Mutations in a minibinder against a Pam3 gp18 domain protein

The target was the cyanophage baseplate Pam3 plug gp18 domain-containing protein from Erwiniaceae.

Target sequence: MTITEIPLTPDNQLFDISINNIDYKMRIIWRESGWFLDLQNSDGADIIAGIPLVTGADLVAQYAYLQLGFGLWLFSDSSGNTAPGQYDLGYTAHLCIITEAA

Starting binder sequence: NNGGPILKPAEAKRAMNELFDRLFAMAQAAKTLRQLNRIERRAEREHAQLDKRITDPDLRRLLKFMLRYLKALINQFRAGIRAANGGGDDDDQ

Here is the predicted structure of the unmutated complex.
């Protein structure tokens, strides 16, 4: 098992990321009172849209049928915080990729 | 006196992954809440010992997150055992 942090800022962002040698795009958007993640293929088409960034569970657990080969977890520096505020992302809330080794 | 010499970043990351894999395998094989409680206490001790050998602040933060992740998985295993036992019975010592 390998854990890697995705460096974020508290900004709406769209970036390229390689996971297990597969290229993706990730879009992070603040909507009303929460941060959301869209996982996209390399062409910018949504694979999963509207994932709420919250702590305590694998963010892609309900999408196991897609066989992505990785998990996404949000960790807060404070163990009591379930959702990051508008300015927490990348500072006190850390998005991590969890992959099986090799 | 404590966990041994300071690990280089590559050695630390390997040790962190190996520690997780061993503790997860133990937790996955556990059949009782008492076993899971012992494994969680062992996880806390071994993560604390490994933390003393790591100076890279990013790796120390990741080690803390790995322990939280393992505890979340242990809680899922606890929920499965409690459901099989018909409630939150915790006395199967």
């Amino acid at each position: 098992m390998t854990i890697t942090e995705i460096p974020l800022t508290p900004d709406n962002q769209l970036f390229d990321i390689s996971i297990n040698n597969i290229d993706y795009k990730m879009r992070i958007i603040w909507r009303e009172s929460g941060w959301f993640l869209d996982l996209q293929n390399s062409d910018g088409a949504d694979i999963i849209a509207g994932i709420p960034l919250v702590t305590g569970a694998d963010l892609v657990a309900q999408y196991a049928y897609l066989q992505l080969g990785f998990g996404l977890w949000l960790f807060s520096d404070s163990s009591g915080n379930t959702a990051p505020g508008q300015y927490d992302l990348g500072y006190t809330a850390h998005l991590c990729i969890i992959t099986e080794a090799a | 006196n404590n966990g041994g010499p300071i690990l280089k970043p590559a050695e630390a990351k390997r040790a962190m992954n190996e520690l997780f894999d061993r503790l997860f395998a133990m937790a996955q094989a556990a059949k009782t809440l008492r076993q899971l409680n012992r494994i969680e206490r062992r996880a806390e001790r071994e993560h604390a010992q490994l933390d003393k050998r790591i100076t890279d602040p990013d790796l120390r933060r990741l080690l803390k997150f790995m322990l939280r992740y393992l505890k979340a998985l242990i809680n899922q295993f606890r929920a499965g055992i409690r459901a099989a036992n018909g409630g939150g019975d915790d006395d199967d010592q």

All structures and effects on binding were predicted computationally, and none was measured.

1. Arg68Met replaced an arginine on the binder's third helix that hydrogen-bonded to the backbone of target Ser76 and Asp77. Predicted affinity increased greatly, and the variant became the parent, the design on which further mutations were made. Met68 lay against target strand residues Phe75 and Ser76, probably suiting the aromatic ring better than a charged side chain had. Among other shifts, binder Lys64 gained a salt bridge to target Asp77, and binder Phe65 left target Phe75 for Ile3 and Glu5.

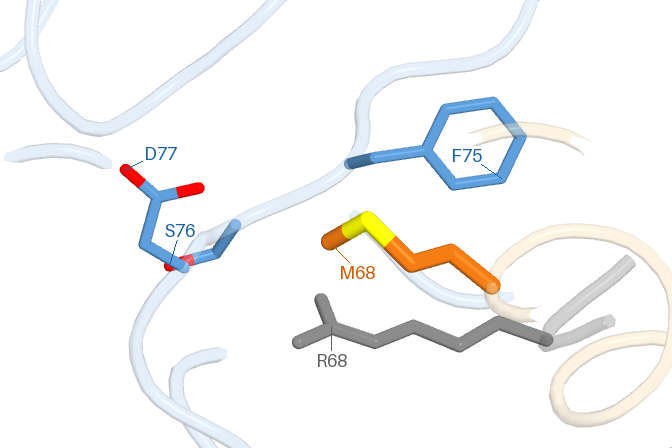
Arg68Met is shown with the old side chain in gray, the new one in orange, and target Phe75, Ser76 and Asp77 in blue. Only one of the repeated predictions is pictured each time, with dashes for its possible hydrogen bonds; only those that persist from model to model count as bonds in the text.

2. Tyr69Val changed the next residue on that helix, whose ring touched target Ile3, Trp73, Phe75 and Ile98. The variant scored far below the parent. It had no reliable placement on the target, so its contacts could not be read. Valine, though hydrophobic, was presumably too short to span these nonpolar strand residues.

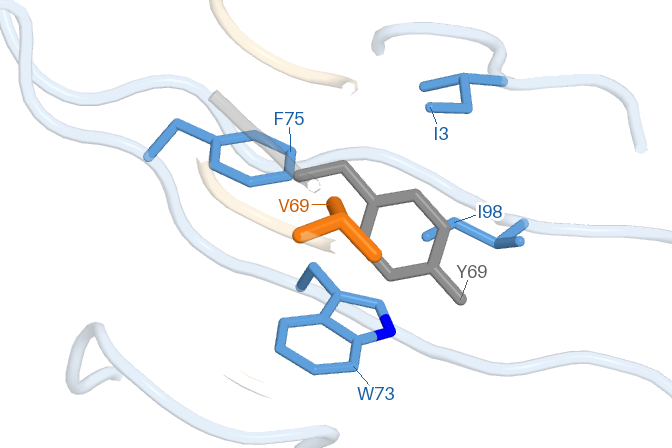
Tyr69Val is shown with target Ile3, Trp73, Phe75 and Ile98.

3. Asn17His/Phe20Tyr/Gln76Ala involved two binder helices. On the first, Asn17 grazed target Met1 and Phe20 rested against it; on the third, Gln76 hydrogen-bonded to the backbone of target loop residue Gly56. Predicted affinity decreased. His17 only brushed target Met1 and Thr2, Tyr20 kept the Met1 contact, and Ala76 made no lasting contact. The lost hydrogen bond was a plausible cause, although the three mutations were not separated.

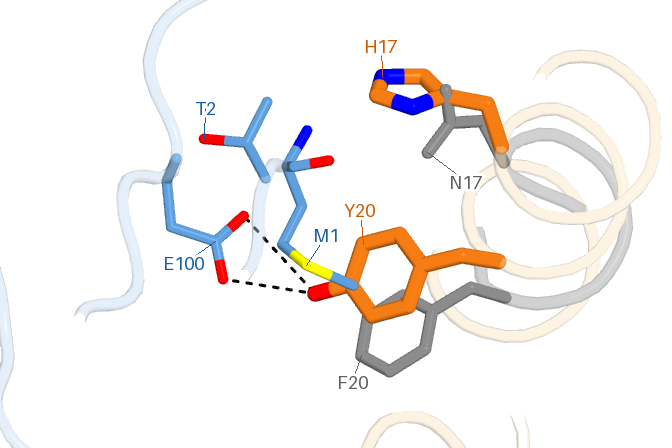
Phe20Tyr and Asn17His appear with target Met1, Thr2 and Glu100.

4. Leu62Lys/Phe65Lys/Met66Leu altered a nonpolar cluster on the third helix. All three old residues touched target Ile3, and Phe65 also reached target Glu5, His94 and Cys96. This design scored well below the parent. It adopted a different pose, with Lys62 and Leu66 only skimming target Ile3 and Lys65 scarcely reaching target Glu5. Two flexible, charged side chains were probably a poor substitute for the hydrophobic cover over that isoleucine.

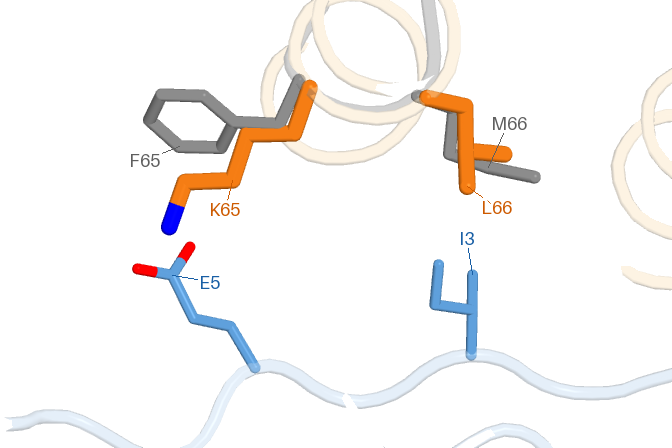
Phe65Lys and Met66Leu appear with target Ile3 and Glu5, the old binder overlaid on the new pose.

5. Leu62Gln/Phe65Tyr/Tyr69Ser replaced three binder residues that shared target Ile3. Phe65 also met target Glu5, His94 and Cys96, and Tyr69 met target Trp73, Phe75 and Ile98. A large decrease in predicted affinity followed, with no dependable bound arrangement. Given trial 2, losing the ring at binder position 69 may have been enough, leaving the effects of the other mutations unknown.

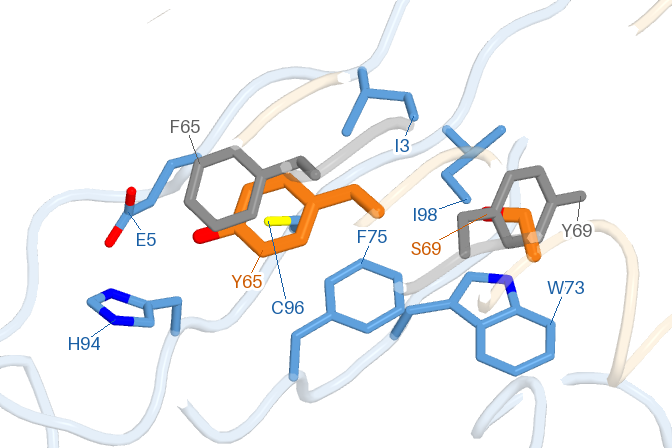
Phe65Tyr and Tyr69Ser are drawn with target Ile3, Glu5, Trp73, Phe75, His94, Cys96 and Ile98.

6. Leu62Tyr/Lys64Asn/Phe65Gln exchanged the leucine on target Ile3, the lysine paired with target Asp77, and the phenylalanine over target Ile3, Glu5, His94 and Cys96. The result scored far below the parent. Tyr62 still touched target Ile3, but Asn64 had no steady partner and Gln65 lay against target Phe75 instead. Binder Tyr69 also lost target Ile3. A polar amide at position 65 probably weakened the packing, though the missing salt bridge could have contributed.

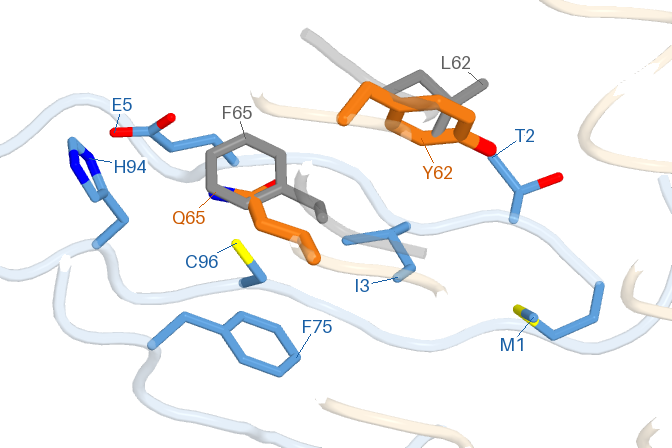
Phe65Gln and Leu62Tyr appear with target residues including Ile3, Glu5, Phe75, His94 and Cys96.

7. Leu73Glu changed a third-helix leucine that leaned on target Trp73. Predicted affinity decreased sharply. The glutamate still touched the tryptophan, and binder Phe65 added a contact with target Phe75, so the contacts alone did not explain the result. A likely cost was pulling a carboxylate away from water to sit against a largely nonpolar ring.

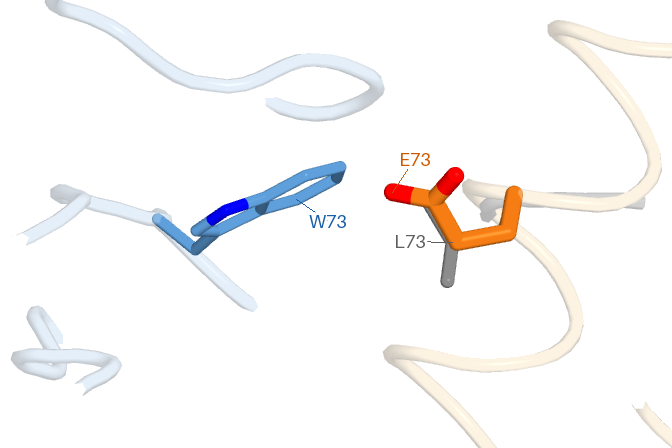
Leu73Glu is shown beside target Trp73.

8. Tyr69Glu put an acid in place of the ring that spanned target Ile3, Trp73, Phe75 and Ile98. The variant scored far below the parent, and its position on the target was uncertain. The mutation probably combined the loss of a broad packing surface with the cost of bringing charge into a hydrophobic patch.

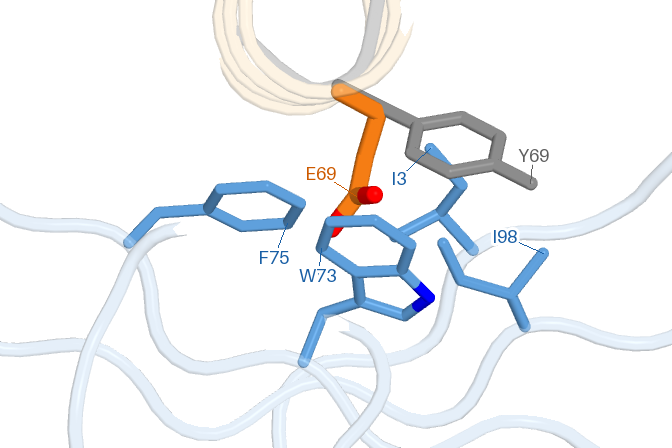
Tyr69Glu is overlaid on the parent's pose, with target Ile3, Trp73, Phe75 and Ile98.

9. Arg61Glu/Leu62Glu/Phe65Leu replaced an arginine that grazed target Glu5, the leucine on target Ile3, and the phenylalanine over target Ile3, Glu5, His94 and Cys96. The design scored above the parent and took its place. Glu62 lay along target Thr2 and Ile3 and hydrogen-bonded to the latter's backbone, while Leu65 kept nonpolar contact with target Ile3 and Cys96. On the binder's first helix, Lys13 gained hydrogen bonds to target Thr2 and the Met1 backbone. These bonds may have outweighed two apparent costs: Glu61 sat near the like-charged target Glu5, and binder Lys64 lost its salt bridge.

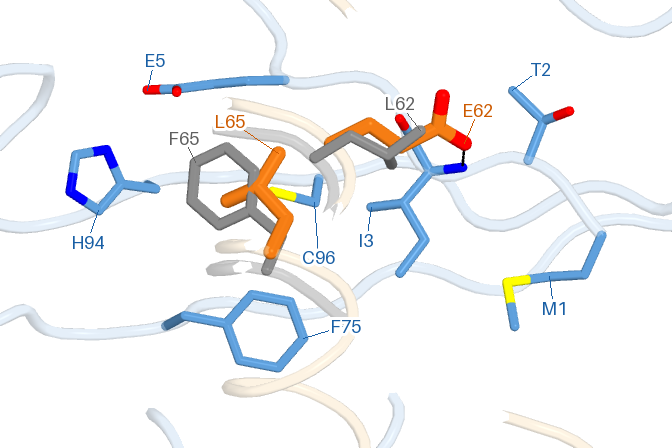
Phe65Leu and Leu62Glu appear with target residues including Thr2, Ile3, Glu5, His94 and Cys96.

10. Lys64His changed a third-helix residue that had no steady target contact in the new parent. Predicted affinity was essentially unchanged, and the parent was kept. Histidine found no partner either, suggesting that this position contributed little in this background.

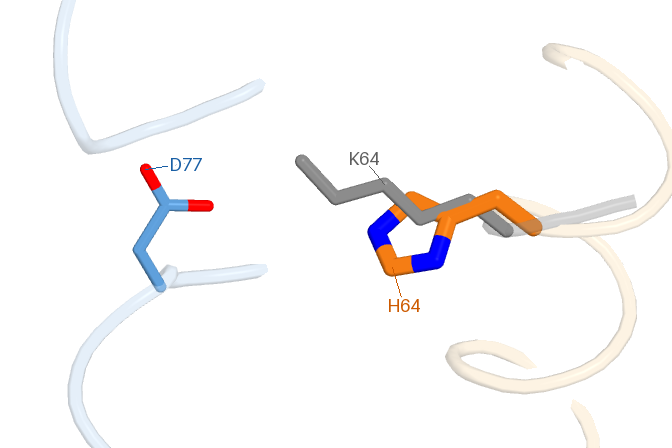
Lys64His is shown with target Asp77.

11. Tyr69Ile/Ala72Met/Leu73Tyr altered three third-helix residues around target Trp73. Ala72 also touched target Phe75, and Tyr69 reached target Met1, Ile3, Phe75 and Ile98. The variant scored far below the parent and could not be placed with confidence. As with valine, a branched aliphatic residue apparently could not stand in for the tyrosine, though crowding by the two larger neighbors was also possible.

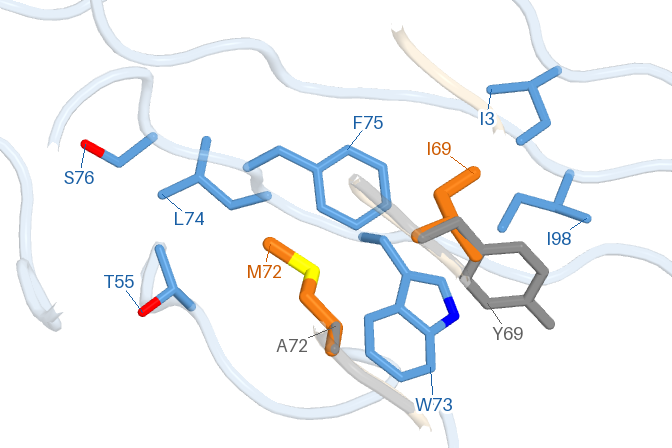
Tyr69Ile and Ala72Met are overlaid on the parent's pose, with target residues including Ile3, Trp73, Phe75 and Ile98.

12. Asn17Thr/Phe20Tyr/Tyr69Gln changed three binder residues that touched target Met1, Asn17 only lightly. Tyr69 also covered target Ile3, Trp73, Phe75 and Ile98. Predicted affinity decreased steeply, and no trustworthy complex emerged. The smaller, polar glutamine was the likeliest cause in view of the single mutations at position 69, but it was not tested alone.

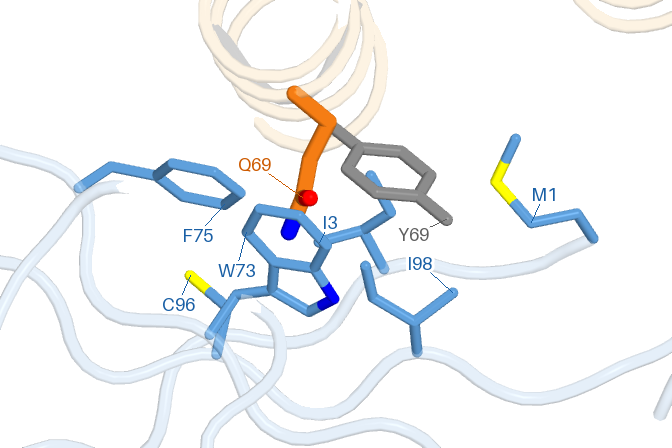
Tyr69Gln is overlaid on the parent's pose, with target Met1, Ile3, Trp73, Phe75, Cys96 and Ile98.

13. Tyr69Asp changed only the tyrosine lying against target Met1, Ile3, Trp73, Phe75 and Ile98. It scored far below the parent, again without a well-defined pose. Short and charged, aspartate presumably could neither fill the space nor match its nonpolar surroundings.

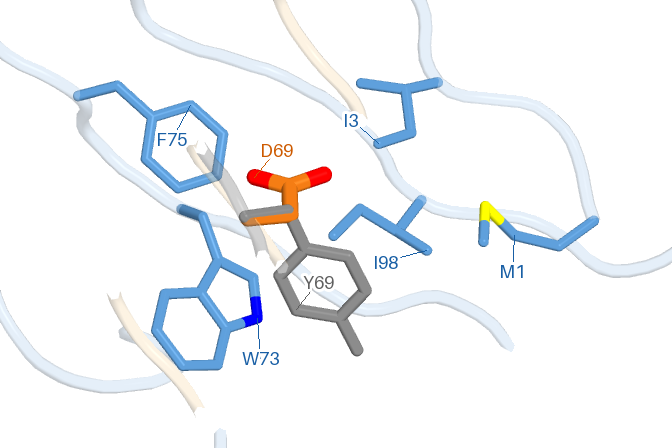
Tyr69Asp is overlaid on the parent's pose, with target Met1, Ile3, Trp73, Phe75 and Ile98.

14. Glu61Arg/Leu65Phe/Met66Tyr replaced the glutamate near target Glu5, the leucine on target Ile3 and Cys96, and the methionine on target Met1 and Ile3. Predicted affinity increased, making this the new parent. Arg61 formed a salt bridge with target Glu5, and Phe65 again covered target Ile3, Glu5, His94 and Cys96. Tyr66 kept the methionine's contacts and added a hydrogen bond to the backbone of target Met1, while binder Glu62 lost its contact with target Thr2. Charge pairing, broader packing and the new bond could each have helped.

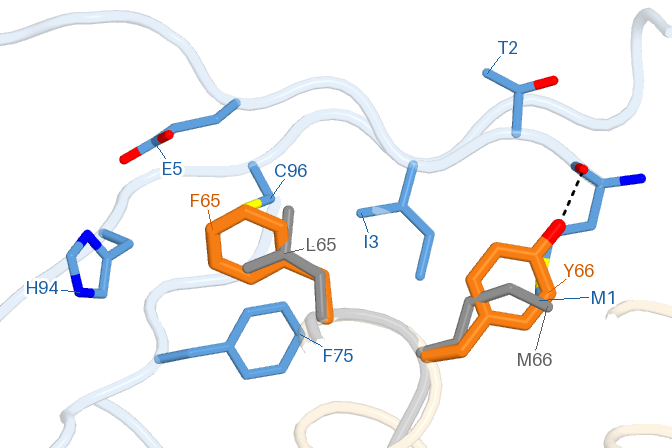
Leu65Phe and Met66Tyr appear with target residues including Met1, Ile3, Glu5, His94 and Cys96.

15. Lys13Val/Phe65Trp/Tyr66Ile changed the ring over target Ile3, Glu5, His94 and Cys96, along with both binder residues hydrogen-bonded to the backbone of target Met1. Lys13 also bonded to target Thr2. The design scored far below the parent. Val13 had no steady contact, Ile66 kept only the packing, and Trp65 extended to target Phe75. Binder Arg61 lost its salt bridge, while binder Lys64 regained one with target Asp77. The polar contacts lost along the target's N-terminus probably mattered more than these additions.

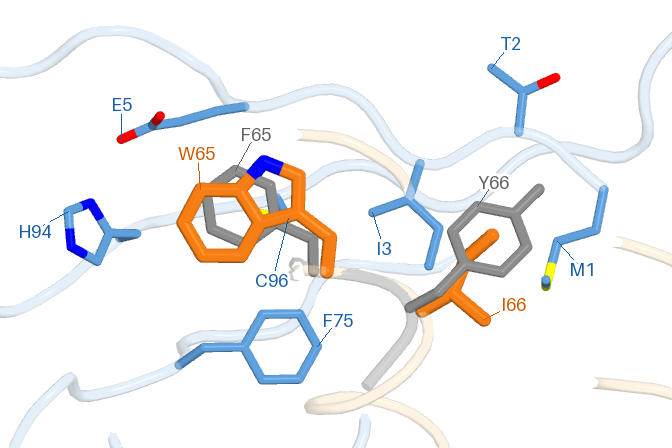
Phe65Trp and Tyr66Ile appear with target residues including Met1, Thr2, Ile3, Glu5 and Phe75.

16. Phe20Tyr/Tyr66Trp/Met68Arg replaced the phenylalanine on target Met1, the tyrosine that touched target Met1 and Ile3 and bonded to the Met1 backbone, and the methionine on target Phe75. Predicted affinity decreased greatly. Tyr20 lost steady contact, and binder Phe24 met target Met1 instead. Trp66 kept the packing without the hydrogen bond, while Arg68 touched target Phe75 and paired with target Asp77. Trial 1 suggested that arginine was part of the cost despite this salt bridge, and the changes around target Met1 may have added to it.

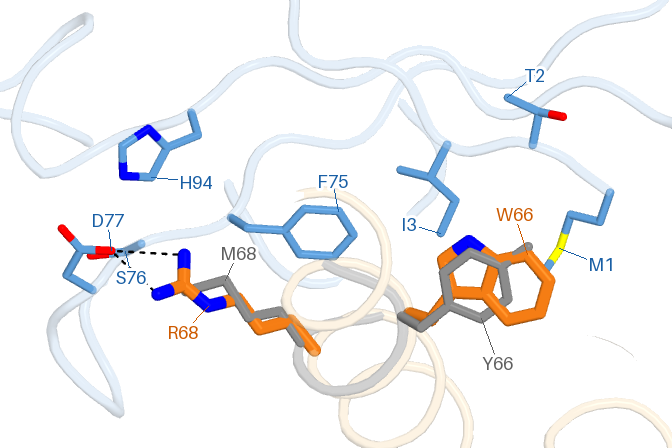
Met68Arg and Tyr66Trp appear with target residues including Met1, Ile3, Phe75 and Asp77.

The best design was that of trial 14, which scored far above the start and differed from it by Leu62Glu/Met66Tyr/Arg68Met.

Final binder sequence: NNGGPILKPAEAKRAMNELFDRLFAMAQAAKTLRQLNRIERRAEREHAQLDKRITDPDLRRELKFYLMYLKALINQFRAGIRAANGGGDDDDQ

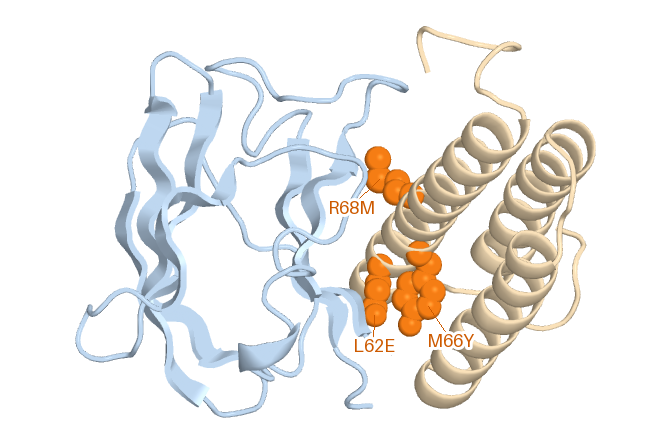
The final complex is shown with the target in pale blue, the binder in pale orange, and side chains that differ from the start as orange spheres.

The predictions favored a binder helix presenting a hydrophobic face to the target's strands. Binder Tyr69 was central, spanning target Met1, Ile3, Trp73, Phe75 and Ile98. Every variant lacking it scored far below its parent, although no other aromatic residue was tried there. Single mutations also favored methionine over arginine at binder position 68, against target Phe75, and leucine over glutamate at binder position 73, against target Trp73. The higher-scoring designs had phenylalanine or leucine at binder position 65.

Around this core, the predictions favored polar contacts, on evidence from combined mutations only. Binder Lys13, Glu62 and Tyr66 hydrogen-bonded to the target's N-terminal backbone, binder Arg61 paired with target Glu5, and binder Gln76 bonded to the backbone of target Gly56. The changes to avoid were shrinking the central ring, placing charge against the target's aromatic patch, and giving up these hydrogen bonds, even where a larger side chain or a new salt bridge added contacts elsewhere.